The starting design is a 64-residue minibinder that lays its first two helices against a patch of strands and a neighbouring loop on a bacterial MaoC-like domain-containing protein. Every structure here, and every verdict on whether binding rises, falls or holds, is computed rather than measured.

Target sequence: MTTKAHEAEPRYFSSLRLGEKHVSAGRTVTEADIVLFAGLSGDFNSLHTDDEWVRANTGYRRRIAHGLLVLAMSSGLRTPGLDQLHVLGFLNTERAMVAPTYPGDTLYVTQMITALRPSRSRPGAGIVTIEVETATQDGTVVQRGTDVLLVGGKDES

Starting design: SSAEEIANAFEAVRILVRQLKRAGEDPLESEDFKWAQEQVVEEVVEEDPDVDTDAVREELKALV

Predicted starting complex, target first:
């Protein structure tokens, strides 16, 4: 048996149902992740790099992860039920940054399909709106928002 | 279960209405909302073919 013959079929737009709710596995945010993202993004703001500055100038107990790092991690978290979507485009994303994420926090993402709109220009494909909530191990919501995806249909020959 | 799926679909519409209002849109004019209404109706009819579909649509409009 070849690995391609055993591979699960992608999820296409027509298989999606309004109100589907899926929860990811966890991912722990490390200090190394924050350092690497500072280097990748060029964002060396004291909020993310300087515990003494944070203690002196904010109400946070120590430096925090970049909001964009948490967004990126939430996008990459494997979410059973939706991790095989036949995504053709990532059309929009928005997030409210509602609480800080500290080094050592473990992130979980909950996704719910809130809109399914068939594409008029791509038969079988459609626009999927997903409510996204990112929370830590203690149930604290750190980000909430929306992703909008173009999801493909199954090709016919 | 079918009842759980219908409850989830209603919750999705409730969330969609909040999303549309925050974006400054009128949910009753939204194509996303119109599609969501019909998708809920389809699920409800599948569970109970005798349901009054106009009543279901009005219930969903009342979420706005």
């Amino acid at each position: 048996m070849t690995t391609k013959a055993h591979e699960a079929e992608p999820r296409y737009f027509s298989s999606l149902r309004l109100g589907e709710k899926h929860v990811s596995a966890g991912r722990t945010v490390t200090e190394a992740d924050i350092v690497l993202f500072a280097g990748l993004s060029g964002d060396f703001n004291s909020l993310h790099t300087d515990d003494e500055w944070v203690r002196a100038n904010t109400g946070y107990r120590r430096r925090i992860a970049h909001g964009l790092l948490v967004l990126a991690m939430s996008s990459g978290l494997r979410t059973p039920g939706l991790d095989q979507l036949h995504v053709l485009g990532f059309l929009n994303t928005e997030r409210a940054m509602v609480a800080p994420t500290y080094p050592g926090d473990t992130l979980y993402v909950t996704q719910m399909i809130t809109a399914l709109r068939p594409s008029r220009s791509r038969p079988g494909a459609g626009i999927v709106t997903i409510e996204v909530e990112t929370a830590t191990q203690d149930g604290t919501v750190v980000q909430r928002g929306t992703d909008v995806l173009l999801v493909g249909g199954k090709d016919e020959s | 279960s079918s009842a759980e799926e219908i409850a989830n679909a209603f919750e999705a519409v409730r969330i969609l209405v909040r999303q549309l209002k925050r974006a400054g849109e009128d949910p009753l004019e939204s194509e996303d909302f119109k599609w969501a209404q019909e998708q809920v109706v389809e699920e409800v009819v599948e569970e109970d073919p005798d349901v009054d579909t106009d009543a279901v649509r009005e219930e969903l409009k009342a979420l706005v």

On the binder's first helix, Asn8 rests against target Gly19, Glu11 against target Met112, and Ala12 against target Leu18 and Thr114. Binder Ile15 lies on target Thr114 and Glu131, binder Gln19 hydrogen-bonds to both, and binder Leu16 meets target Ala115.

On its second helix, Asp32 touches target Ala115 and forms a salt bridge with target Arg117. Binder Trp35 covers target Arg117 and Pro118, binder Ala36 meets target Leu18, and binder Gln39 hydrogen-bonds to the backbone of target Leu116. All the substitutions that follow are in the binder.

What does Gln19Arg do on the first helix?

Result: The variant ranks better and becomes the best design so far. Glutamine's hydrogen bonds to target Thr114 and Glu131 give way to arginine lying against target Thr146, while binder Leu16 eases off target Ala115. The longer reach may be useful, as may a positive charge near target Glu131, although no salt bridge appears in this model.

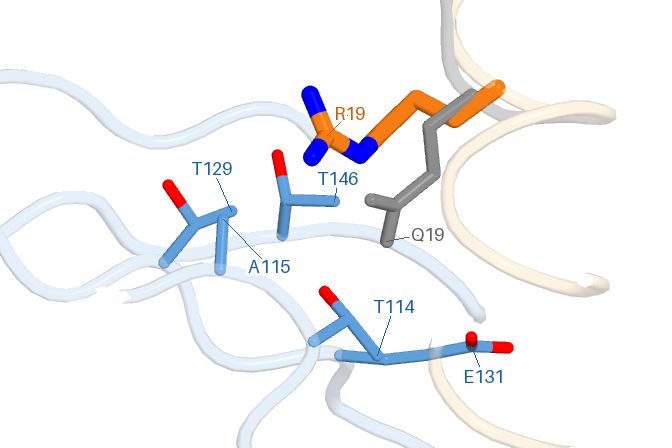
Gln19Arg, with the old side chain in gray, the new one in orange, and target residues including Thr114, Glu131 and Thr146 in blue. The close-ups each come from a single predicted structure, whose polar contacts are dashed; some don't hold up in repeat predictions, and the text doesn't count them.

With Arg19 carried forward, how does Glu11Ser/Leu16Asn/Arg19Glu/Trp35Lys fare?

Result: It ranks far worse, and the binder cannot be placed reliably. The replaced side chains lay against target Met112, Thr146, Arg117 and Pro118. A glutamate at position 19 might be repelled by target Glu131, but the substitutions arrive together and none can be singled out.

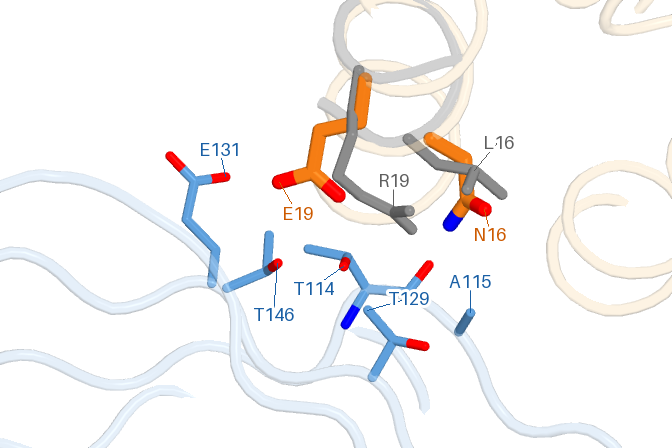
Arg19Glu and Leu16Asn, overlaid on the earlier design's pose, near target Thr114, Ala115, Glu131 and Thr146.

What about Ser30Asp/Trp35Asp/Gln37Lys/Val40Thr, in the second helix and the loop before it?

Result: This set is expected to hurt greatly, and it yields no dependable binding pose. Binder Ser30 and Gln37 had no lasting contact with the target, and Val40 only grazed target Leu18. Losing the tryptophan ring from target Arg117 and Pro118 is therefore a plausible cause, though not an isolated one.

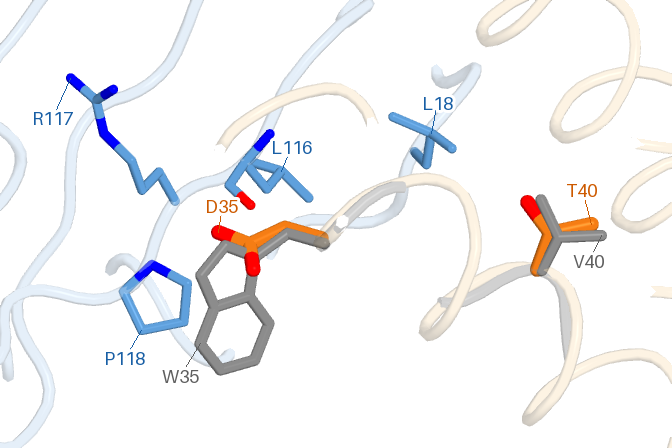
Trp35Asp and Val40Thr, placed on the earlier design's pose, with target Leu18, Arg117 and Pro118.

How does Ala9Ser, which adds a hydroxyl on the first helix, compare?

Result: Predicted binding is about unchanged, and the best design so far keeps its alanine. That alanine brushes target Leu18 and Gly19. Serine sits more fully against Leu18, but binder Glu43 loses its packing against target Arg117's distant counterpart in the loop, Arg17, so gain and loss may cancel.

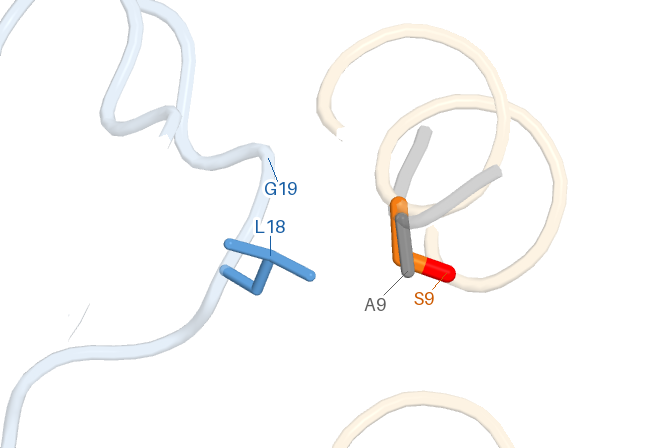
Ala9Ser beside target Leu18 and Gly19.

What follows from Glu11Lys/Ala12Gly/Gln39Lys/Glu43Trp, spread over both contacting helices?

Result: The variant is predicted to bind far more weakly, and its position on the target is uncertain. The original residues supplied packing against target Met112, Leu18 and Thr114, the hydrogen bond to target Leu116, and a salt bridge with target Arg17. Glycine also tends to destabilize helices, so several explanations remain open.

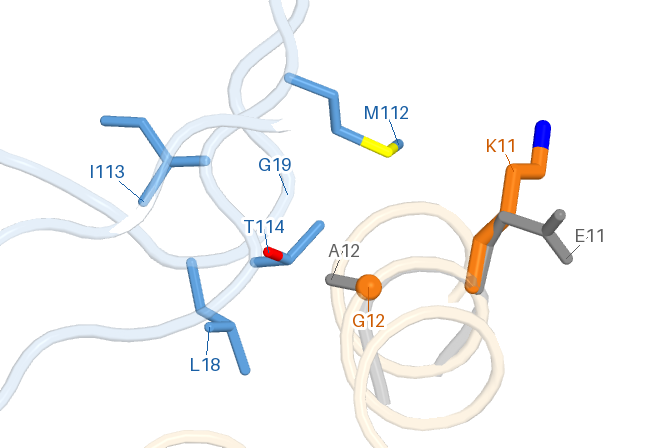
Ala12Gly and Glu11Lys, superimposed on the earlier design's pose, with target Leu18, Met112 and Thr114.

Where does Asn8Ser/Leu16Met/Arg19Tyr/Gln39Phe land?

Result: It ranks far worse, with no trustworthy pose. Phenylalanine cannot make the hydrogen bond that Gln39 offered the backbone of target Leu116. That may contribute, but the side chains facing target Gly19, Ala115 and Thr146 change too.

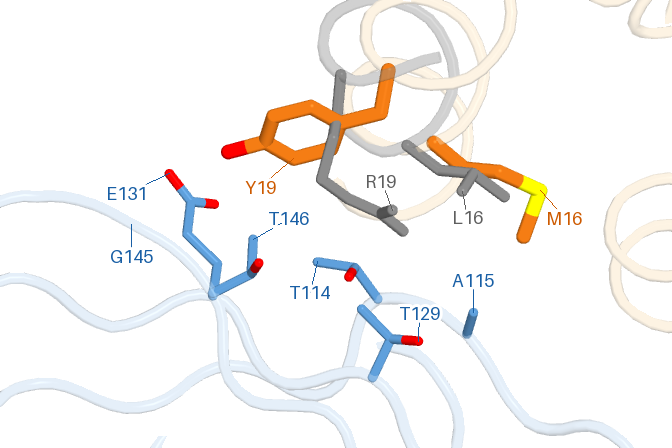
Arg19Tyr and Leu16Met near target Thr114, Ala115, Glu131 and Thr146.

What happens with Ala12Ser alone?

Result: Much weaker binding is predicted, and no reliable placement is found. The alanine's methyl group rested against target Leu18 and Thr114. A hydroxyl there probably has to shed water without finding a good hydrogen-bonding partner in return.

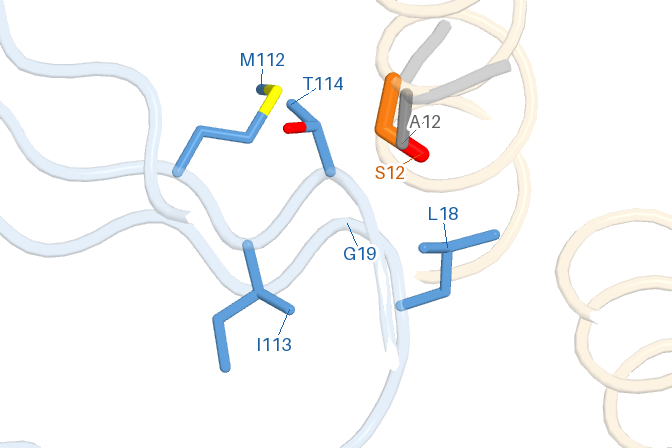
Ala12Ser among target Leu18, Met112 and Thr114.

And Ala12Ile, a larger, nonpolar side chain at the same spot?

Result: This too is expected to hurt badly, leaving the pose in doubt. The space that alanine occupies against target Leu18 and Thr114 may be too tight for a branched side chain. Taken with serine, this suggests that the position needs a residue both small and nonpolar.

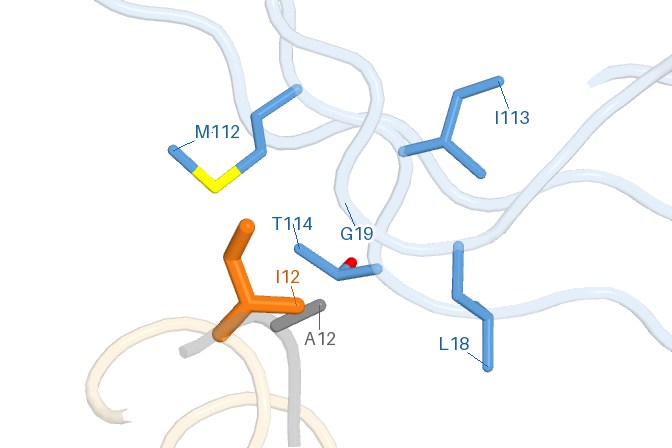
Ala12Ile among target Leu18, Met112 and Thr114.

What does exchanging one ring for another, Trp35His, do on the second helix?

Result: The variant ranks far worse and has no well-defined pose. Tryptophan spread a broad, mostly nonpolar face over target Arg117 and Pro118. The smaller, more polar histidine may be a poor match for the proline ring and the arginine's hydrocarbon stem.

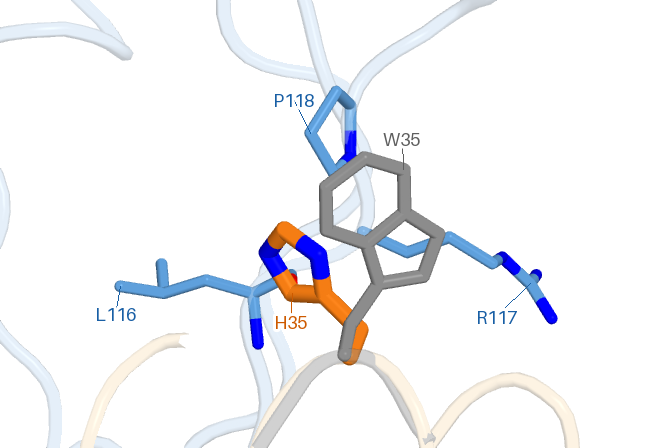
Trp35His, overlaid on the earlier design's pose, with target Leu116, Arg117 and Pro118.

How does the design respond to Asp32Leu, a helical turn away?

Result: It is predicted to bind much more weakly, and its placement becomes unclear. Aspartate touched target Ala115 and paired with the positive charge of target Arg117. Leucine cannot form that salt bridge, which is a likely reason for the drop.

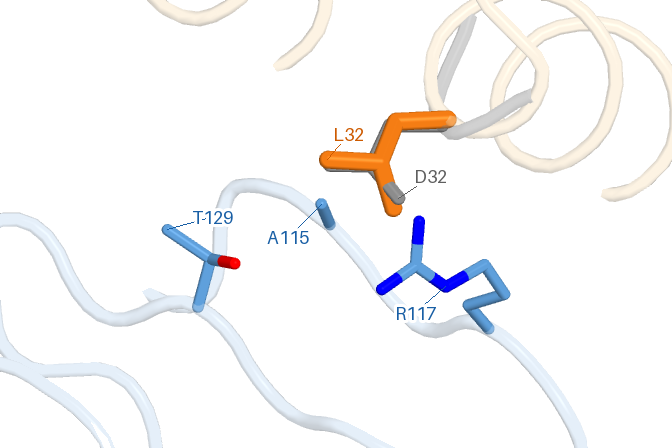
Asp32Leu, set on the earlier design's pose, with target Ala115, Arg117 and Thr129.

Back on the first helix, what comes of Ala9Leu?

Result: The substitution is expected to hurt severely, and no convincing pose emerges. Alanine only skimmed target Leu18 and Gly19, yet light contact need not mean spare room. Since serine is tolerated here, leucine's bulk is the probable trouble.

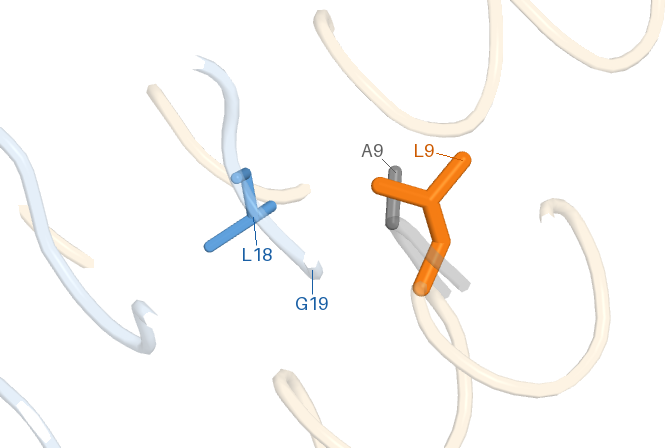
Ala9Leu beside target Leu18 and Gly19.

What is the effect of Glu11Trp/Leu16Val/Arg19Gln/Asp32Gln?

Result: The variant ranks far worse and cannot be positioned with confidence. It undoes the earlier arginine substitution near target Thr146, puts a large ring where Glu11 met target Met112, and removes the charge that paired with target Arg117. Their shares of the loss cannot be separated.

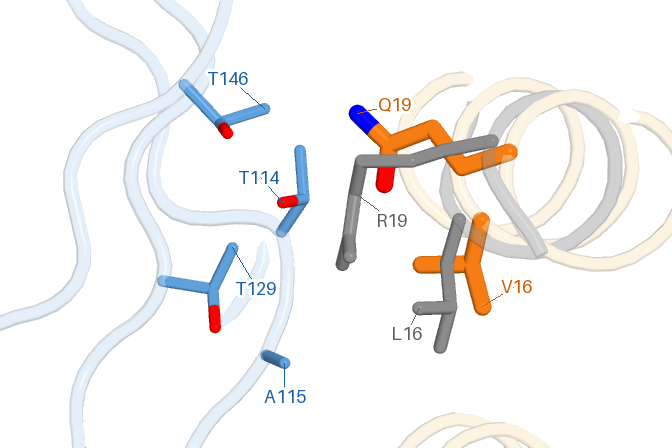
Arg19Gln and Leu16Val near target Thr114, Ala115 and Thr146.

What if position 32 takes a small polar side chain, as in Asp32Ser?

Result: Binding is predicted to be far weaker, again without a dependable pose. Serine can hydrogen-bond but lacks the charge that aspartate presented to target Arg117. Leucine and serine each fare poorly here, as does the combination containing glutamine, which points to the salt bridge as the feature that matters.

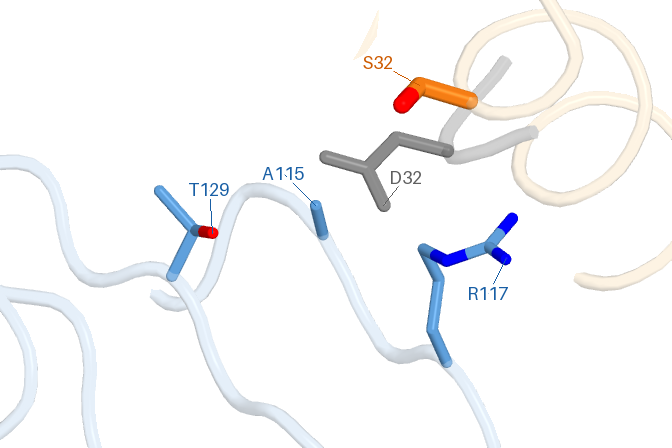
Asp32Ser with target Ala115, Arg117 and Thr129.

How does Trp35Leu, an aliphatic side chain in place of the ring, fare?

Result: It is predicted to bind more tightly and becomes the best design so far. Leucine lies against target Arg117 and Pro118, just as tryptophan did. Alongside the poor showing of histidine, and of the combinations containing lysine or aspartate, this suggests that nonpolar surface matters more than aromaticity. The contacts do not explain why leucine outranks tryptophan.

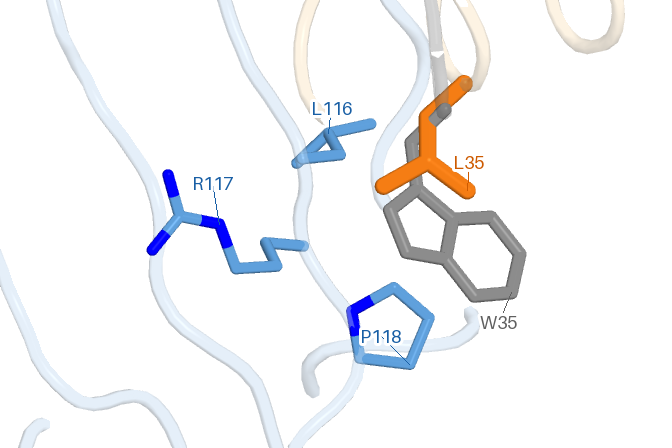
Trp35Leu with target Leu116, Arg117 and Pro118.

With Arg19 and Leu35 in place, what does Ile15Tyr/Arg19Ser/Ala36Met/Gln39Tyr do?

Result: It ranks far worse, and its pose is unresolved. In the best design so far, Arg19 now hydrogen-bonds to target Thr114 and forms a salt bridge with target Glu131 while still lying against target Thr146. Serine is too short to do all this and carries no charge. The other substitutions add bulk near target Thr114, Leu18 and Leu116, so crowding may also contribute.

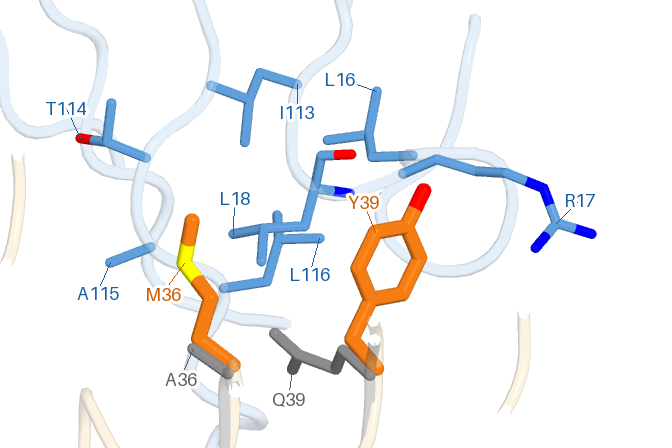
Gln39Tyr and Ala36Met, superimposed on the earlier design's pose, with target residues including Leu18, Ala115 and Leu116.

What about Asp48Tyr, in the loop after the second helix?

Result: This substitution is expected to hurt a great deal. Neither aspartate nor tyrosine keeps a contact with the target. Elsewhere, binder Glu43 gains a hydrogen bond to the backbone of target Leu18, and binder Asn8 loses contact with target Met112. These shifts do not account for so large a drop.

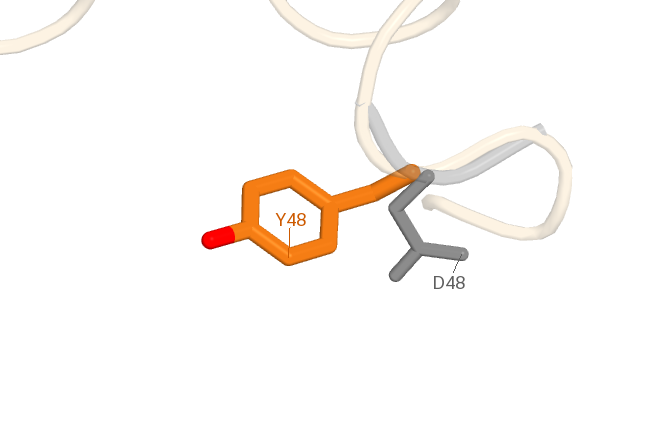
Asp48Tyr, with no target residue near enough to be drawn.

How does Ala3Glu/Gln37Lys/Glu43Ile/Glu47Tyr compare?

Result: The set is expected to help, and it is carried forward. Positions 3, 37 and 47 make no lasting target contact before or after. Where Glu43 lay against target Arg17, isoleucine only grazes target Arg17 and Leu18, and binder Glu5 gains a salt bridge with that arginine. Removing Glu43 may free the arginine for a new partner, but no single substitution can be credited.

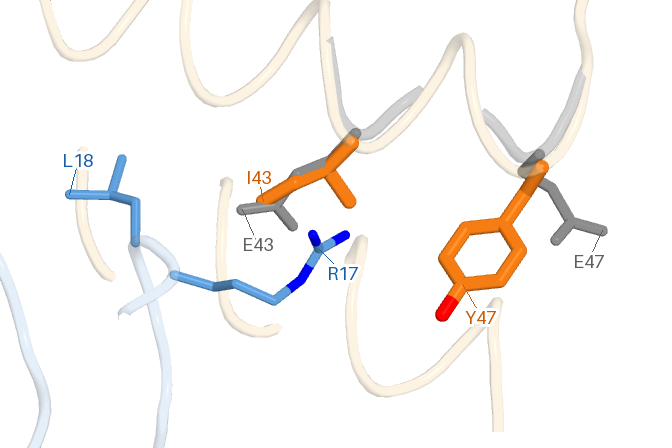
Glu43Ile and Glu47Tyr with target Arg17 and Leu18.

That variant is the best overall. It carries Ala3Glu/Gln19Arg/Trp35Leu/Gln37Lys/Glu43Ile/Glu47Tyr, ranks far better than the starting design, and has a confidently predicted interface.

Final design: SSEEEIANAFEAVRILVRRLKRAGEDPLESEDFKLAKEQVVEIVVEYDPDVDTDAVREELKALV

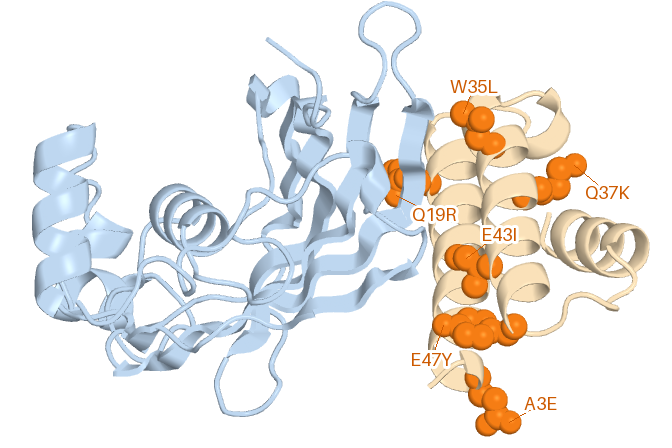
The whole final complex, with the target in pale blue, the binder in pale orange, and side chains that differ from the start as orange spheres.

So what does this target want from a binder? The predictions favor a close-fitting nonpolar centre: alanine at binder position 12 against target Leu18, Met112 and Thr114, a small residue at position 9, and a hydrophobic one at position 35 against target Arg117, with leucine the best of those tried. Around that centre they favor complementary charges, with binder Arg19 at target Glu131, binder Asp32 at target Arg117, and binder Glu5 and Glu46 at target Arg17. Binder Asn8, Glu11 and Ile15 add packing, and the amide of binder Gln39 reaches the backbone of target Leu116, although neither these residues nor Glu5 and Glu46 are tested individually.

The predictions argue against polarity or bulk at binder position 12, bulk at 9, a polar side chain at 35, and loss of the negative charge at 32. They also favor keeping binder Asp48 over tyrosine, even though that loop position makes no sustained contact with the target.